Researcher: The target is an antitoxin VbhA domain-containing protein from Mesorhizobium, possibly just one domain of it. The site spans helices and neighbouring loops, and the binder is a 125-residue nanobody, numbered sequentially rather than by an antibody scheme.

Target sequence: MMGKQLQQRYMRVTDEKSSFLRDVCKTLRREYGYPAGSEQAMGIANEILALFESGLTDEESLLDAYRRGKV

Starting nanobody: QVQLQESGGGLVQPGGSLRLSCAASGFTSSRVVVGWFRQAPGKEREFVAASLWDGDYTNYADSVKGRFTISTDNAKNTVYLQMNSLNSGDTAVYYCAAVELGRGSGGRRTPSKYWGQGTQVTVSS

Modeller: All structures and binding effects here are predictions, not experimental findings. Every replacement is in the nanobody, and each mutant is built on and compared with the current lead, initially this starting design.

Researcher: Does leucine in place of Lys113 cost us anything in binding?

Modeller: Yes, a great deal of predicted binding is lost. This CDR3 lysine rests against the target's Ala50 and forms a salt bridge with its Glu53. Leucine cannot pair with that acid, which may explain the loss, although the mutant has no reliable bound structure.

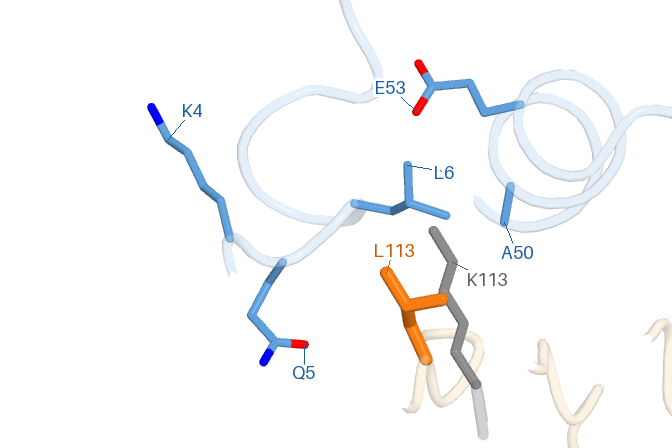
Leucine in place of Lys113 near target Ala50 and Glu53, with the old side chain gray, the new one orange and target residues blue. Each close-up shows one of several predicted models, with close polar atoms joined by dashes; the discussion ignores those that don't recur across predictions.

Researcher: With asparagine in place of Leu101 and tyrosine in place of Thr110, both in CDR3, is affinity gained or lost?

Modeller: Predicted affinity is lost, and the binding arrangement becomes uncertain. Leu101 lies against target Glu47 and Leu51, whereas Thr110 has no lasting contact. Polar asparagine may suit the target's leucine poorly, but the bulky tyrosine could also contribute.

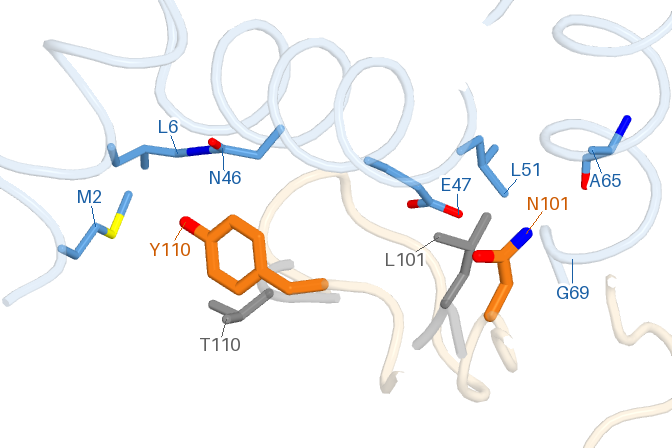
Asparagine in place of Leu101 and tyrosine in place of Thr110, with target Asn46, Glu47 and Leu51.

Researcher: Do serine in place of Asn59 and leucine in place of Gly102 favour binding or disfavour it?

Modeller: Together they strongly disfavour it in the predictions. Asn59 in CDR2 hydrogen-bonds to the target's Thr57 and Gly55 backbone, while the backbone of Gly102 in CDR3 bonds to target Glu47. Leucine might crowd that loop, but the mutant cannot be placed confidently and the two effects cannot be separated.

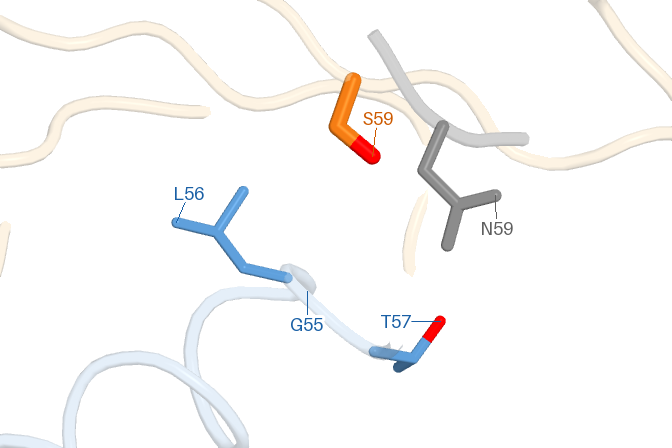
Serine in place of Asn59, with target Gly55, Leu56 and Thr57.

Researcher: Is glutamate in place of the nanobody's Gly55 expected to enhance or reduce affinity?

Modeller: It is expected to reduce it. This CDR2 glycine only grazes target Arg68. An acid might seem a natural partner, but no dependable complex emerges. Perhaps the turn needs glycine's backbone freedom.

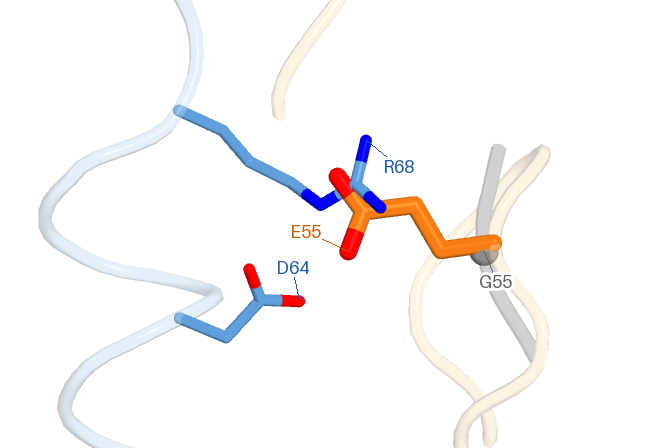
Glutamate in place of nanobody Gly55, overlaid on the earlier design's pose, with target Asp64 and Arg68.

Researcher: Does tyrosine in place of Arg31 push affinity up or down?

Modeller: Down, as modelled. Arg31 in CDR1 forms a salt bridge with target Glu47 and hydrogen-bonds to the target backbone at Tyr66 and Arg68. Tyrosine lacks the charge and multiple hydrogen-bond donors, a plausible cause, though its own contacts are unresolved.

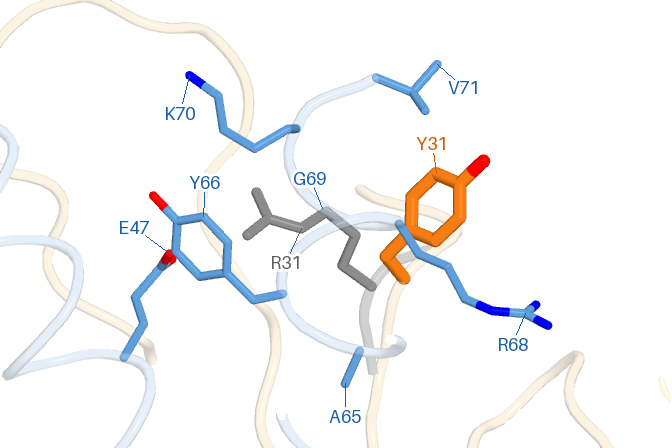
Tyrosine in place of Arg31, with target Glu47, Tyr66 and Arg68.

Researcher: What is the effect of isoleucine in place of both Ser29 and Leu52?

Modeller: Neutral, by prediction, so the current lead stays. Position 29 in CDR1 makes no steady contact either way. Position 52 in CDR2 keeps target Ala65 and trades Arg68 for Leu56, suggesting that another hydrophobic shape fits. Nanobody Arg31 loses its salt bridge and backbone bonds, possibly offset by new CDR3 packing against target Gly69 and Met42.

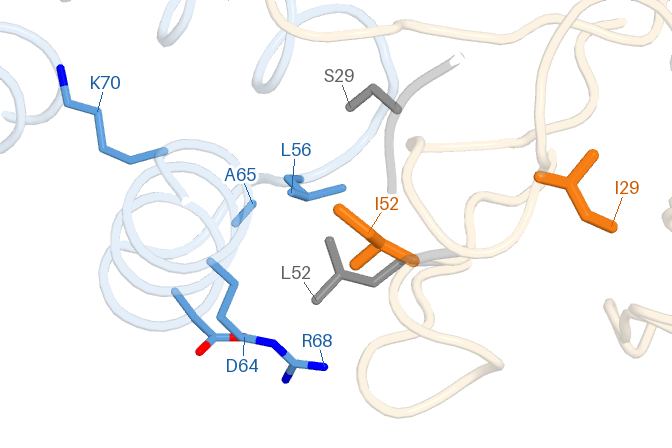
Isoleucine in place of Leu52 and Ser29, with target Leu56, Ala65 and Arg68.

Researcher: Do glycine in place of Asp56 and proline in place of Arg108 cost us any binding?

Modeller: No, predicted binding improves, and this mutant becomes the current lead. Position 56 in CDR2 has no steady contact before or after. In CDR3, Arg108 only brushes target Met42, whereas proline settles against target Glu39. Nanobody Tyr57 meanwhile loses hold of target Glu60. Proline may stiffen its loop and glycine may ease a turn, but neither can be credited alone.

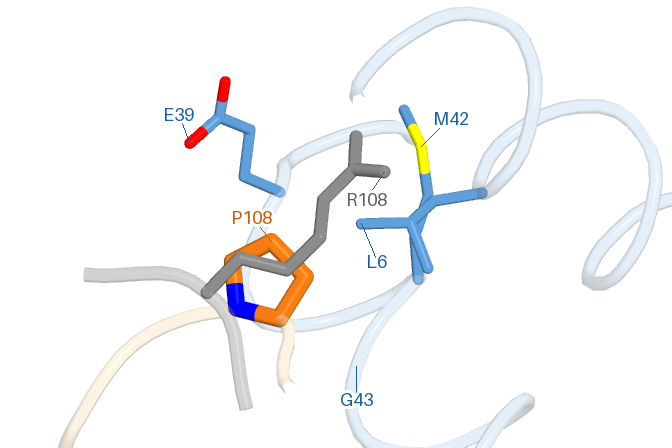
Proline in place of Arg108, with target Glu39 and Met42.

Researcher: Does threonine in place of Asn59 gain or lose affinity against that lead?

Modeller: It gains predicted affinity and is carried forward. Asparagine's hydrogen bonds give way to glancing contact with target Gly55 and Leu56, so those bonds appear dispensable. Framework Phe47 now meets target Ser54, while the nanobody's Val33, Ala50 and Val99 lose some packing. These contacts do not readily explain the gain.

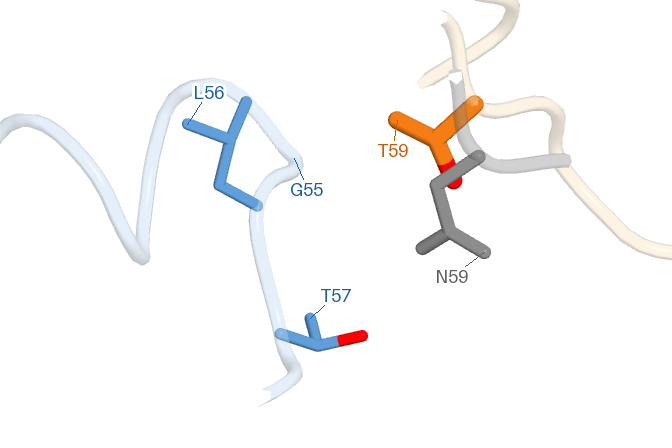
Threonine in place of Asn59, with target Gly55, Leu56 and Thr57.

Researcher: Does glutamate in place of Leu52 favour or disfavour binding?

Modeller: It is predicted to disfavour it heavily, leaving no trustworthy pose. Leucine sits against target Ala65 and Arg68. Since isoleucine appears tolerated, the position probably needs nonpolar packing, and burying a charge may cost more than the nearby arginine repays.

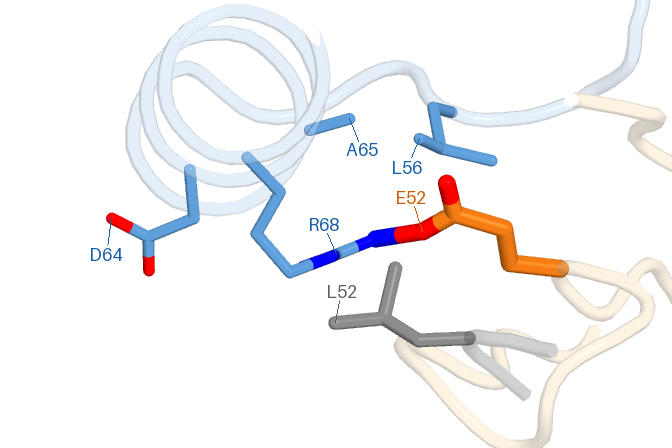
Glutamate in place of Leu52, with target Asp64, Ala65 and Arg68.

Researcher: Should we expect tyrosine in place of Asp54 to enhance or reduce affinity?

Modeller: The expectation is reduced affinity. In the current lead, this CDR2 aspartate forms a salt bridge with target Arg68, which uncharged tyrosine merely skims. Losing that pairing probably matters, and nanobody Pro108 also loses contact with target Met42 and Asn46.

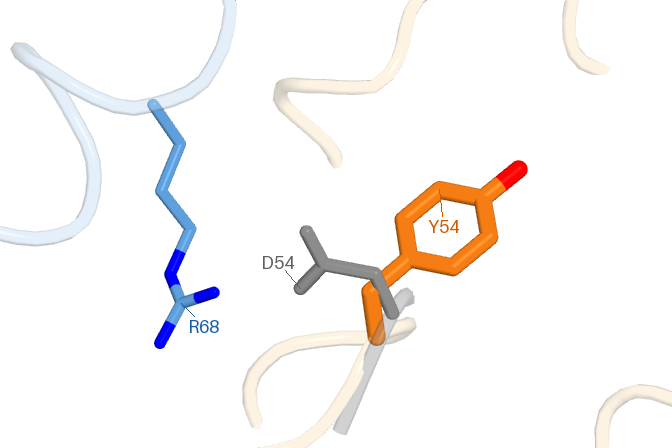
Tyrosine in place of Asp54, with target Arg68.

Researcher: In your view, does lysine in place of Arg31 move affinity up or down?

Modeller: Far down in the predictions, with no convincing bound arrangement. Lysine keeps the charge but lacks arginine's broad, flat tip, which links target Glu47 to the backbone of Tyr66 and Arg68. Taken with the tyrosine mutant, this suggests that reach and bonding geometry matter beyond charge.

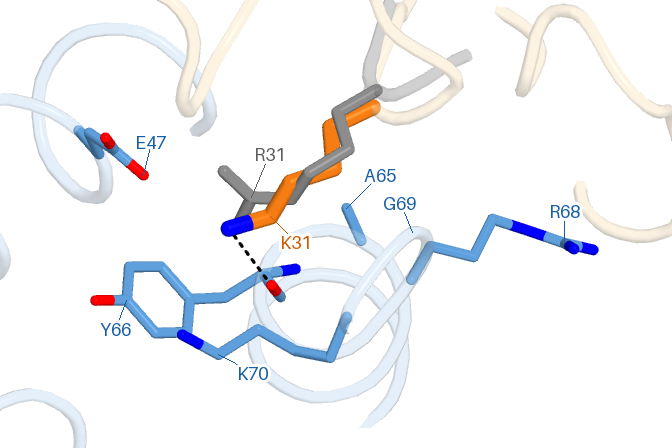
Lysine in place of Arg31, with target Glu47, Tyr66 and Arg68.

Researcher: What is the effect of proline in place of Ser105?

Modeller: Negative, as computed. This CDR3 serine lightly touches target Tyr34, Gln40 and Lys70, and proline retains only the first. Target Lys70 also loses its contacts with nanobody Arg31 and the Gly104 backbone, so proline may bend the loop unfavourably.

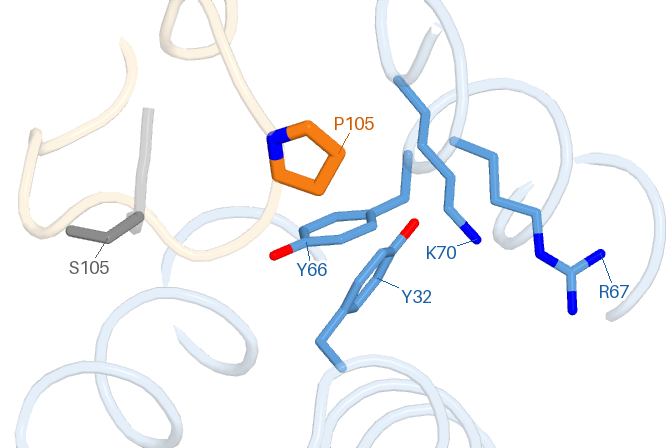
Proline in place of Ser105, with the old binder overlaid on the new pose beside target Tyr32, Tyr66 and Lys70.

Researcher: Is there a binding cost to alanine in place of Pro108 together with arginine in place of Pro111?

Modeller: Yes, a large predicted one. Pro108 lies against target Glu39 and Met42, with a backbone hydrogen bond to Asn46, while Pro111 covers target Asn46, Glu47 and Ala50. Removing both rings may loosen CDR3, and arginine may be too large. The new contacts are uncertain, and neither replacement can be singled out.

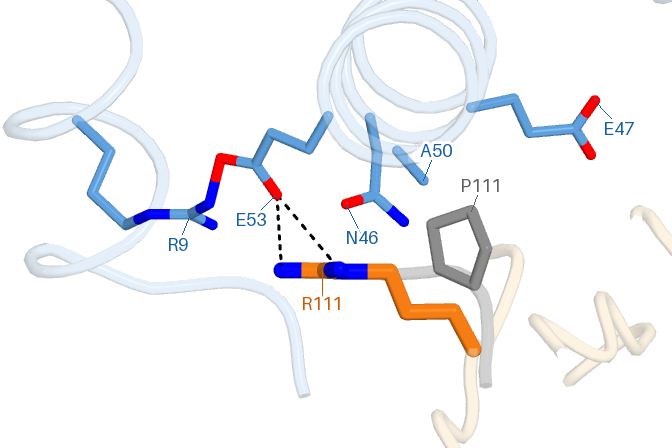
Arginine in place of Pro111, with target Asn46, Glu47 and Ala50.

Researcher: Does the mutant with threonine in place of Arg103 gain or lose affinity?

Modeller: Neither; predicted affinity is about the same, and the current lead stays. This CDR3 arginine barely reaches target Gly69, Lys70 and Val71, and threonine makes no steady contact. Those fringe contacts seem to contribute little.

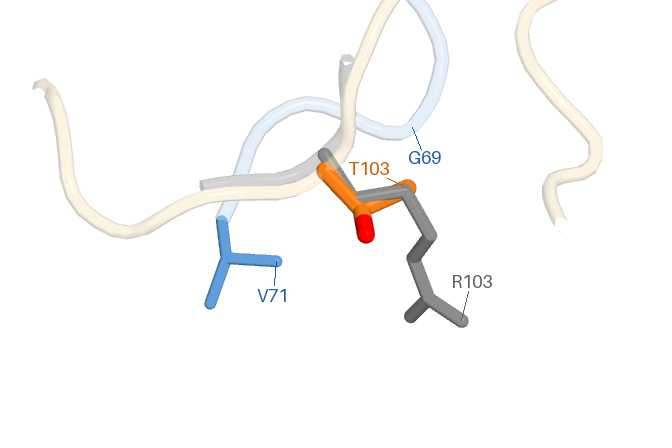
Threonine in place of Arg103, with target Gly69 and Val71.

Researcher: Is binding favoured or disfavoured by isoleucine in place of Tyr57?

Modeller: Favoured, according to the predictions, and the replacement joins the current lead. The CDR2 tyrosine by now rests only on target Ser61, while isoleucine also meets Asp64 and Ala65. Nanobody Thr59 gains packing against target Leu56 too. A compact, branched side chain seems to fit this helix face better than a ring.

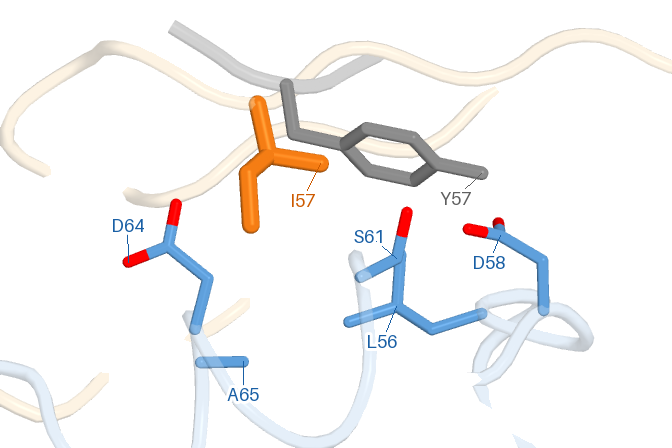
Isoleucine in place of Tyr57, with target Ser61, Asp64 and Ala65.

Researcher: Is arginine in place of Leu101 expected to be affinity-enhancing or affinity-reducing?

Modeller: It is expected to be sharply reducing, and the mutant finds no reliable position. Although leucine touches acidic Glu47 on the target, it also covers Leu51. Together with the earlier asparagine-containing mutant, this suggests a spot that prefers a hydrophobic side chain.

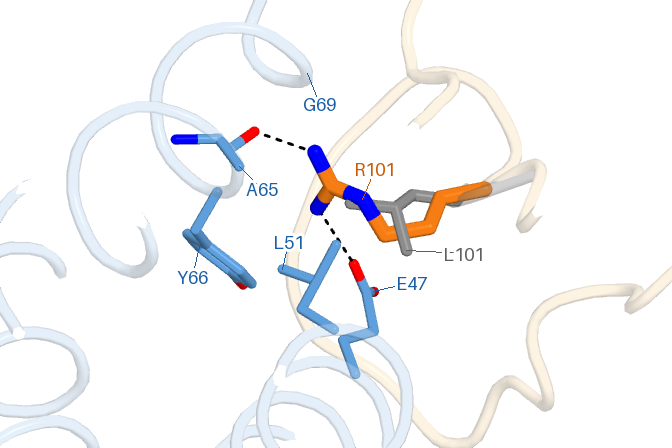
Arginine in place of Leu101, with target Glu47 and Leu51.

Researcher: With Ile57 now in the nanobody, does glutamate in place of Leu52 push affinity up or down?

Modeller: Predicted affinity again goes far down, without a dependable structure. Leucine still lies against target Ala65 and Arg68, and the neighbouring replacement apparently makes that patch no more welcoming to an acid.

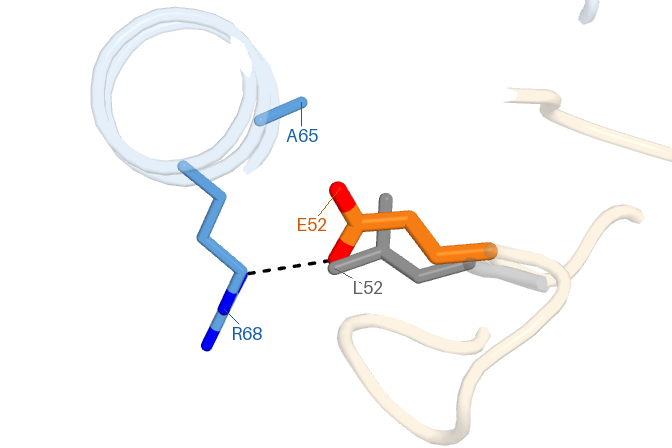
Glutamate in place of Leu52, with target Ala65 and Arg68.

Researcher: And, what does proline in place of Ser105 do to binding in this lead?

Modeller: The modelled effect is negative again. This time, serine's light contacts give way to proline packing against target Tyr32 and Tyr66, and the nanobody's Gly106 backbone bonds to Tyr66. However, nanobody Arg31 loses target Lys70, and Ile57 loses target Ala65. The local gains may come at the expense of fit elsewhere.

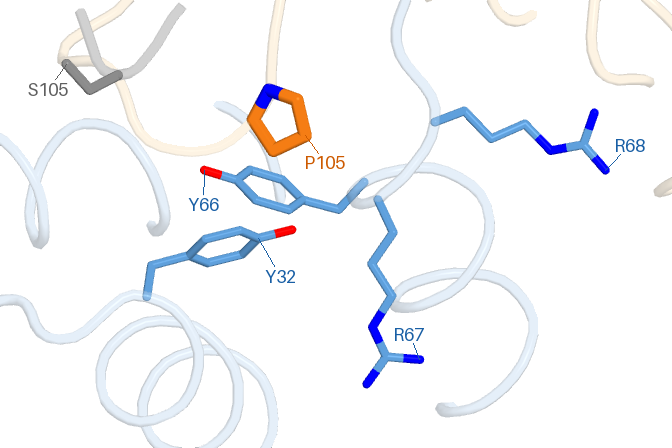
Proline in place of Ser105, with the old binder overlaid on the new pose beside target Tyr32, Tyr66 and Arg68.

Researcher: Which design is best overall?

Modeller: The one with glycine in place of Asp56, isoleucine in place of Tyr57, threonine in place of Asn59 and proline in place of Arg108. It is predicted to bind far better than the start, with moderate confidence in its interface.

Final nanobody: QVQLQESGGGLVQPGGSLRLSCAASGFTSSRVVVGWFRQAPGKEREFVAASLWDGGITTYADSVKGRFTISTDNAKNTVYLQMNSLNSGDTAVYYCAAVELGRGSGGPRTPSKYWGQGTQVTVSS

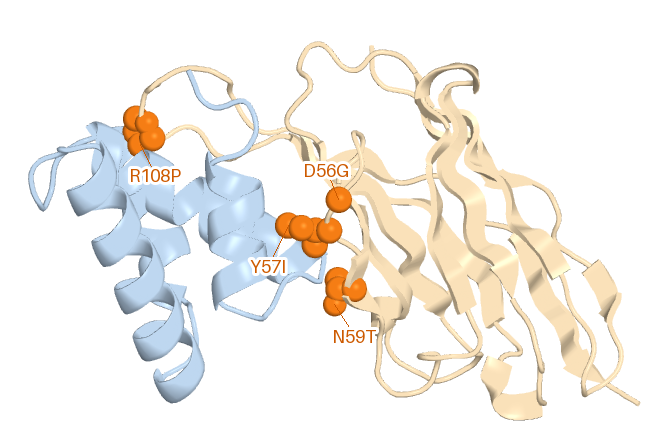
The whole final complex, with the target pale blue, the binder pale orange and side chains that differ from the start as orange spheres.

Researcher: What does this target want from a binder?

Modeller: The predictions favour hydrophobic packing flanked by specific charge pairs. On the nanobody, that means aliphatic side chains at 52 and 57 against the helix around target Ala65, and Leu101 over target Leu51. Nanobody Arg31, Asp54 and Lys113 pair with target Glu47, Arg68 and Glu53, respectively. Threonine is preferred to asparagine at nanobody position 59. The nanobody's Gly56, Gly102, Pro108 and Pro111 are also favoured, though that evidence comes from paired replacements.

Within the binder, the predictions argue against glutamate at 52 or 55, arginine at 101 and proline at 105, and against removing the charge at 54 or 113. At 31, even lysine is a poor predicted substitute for arginine.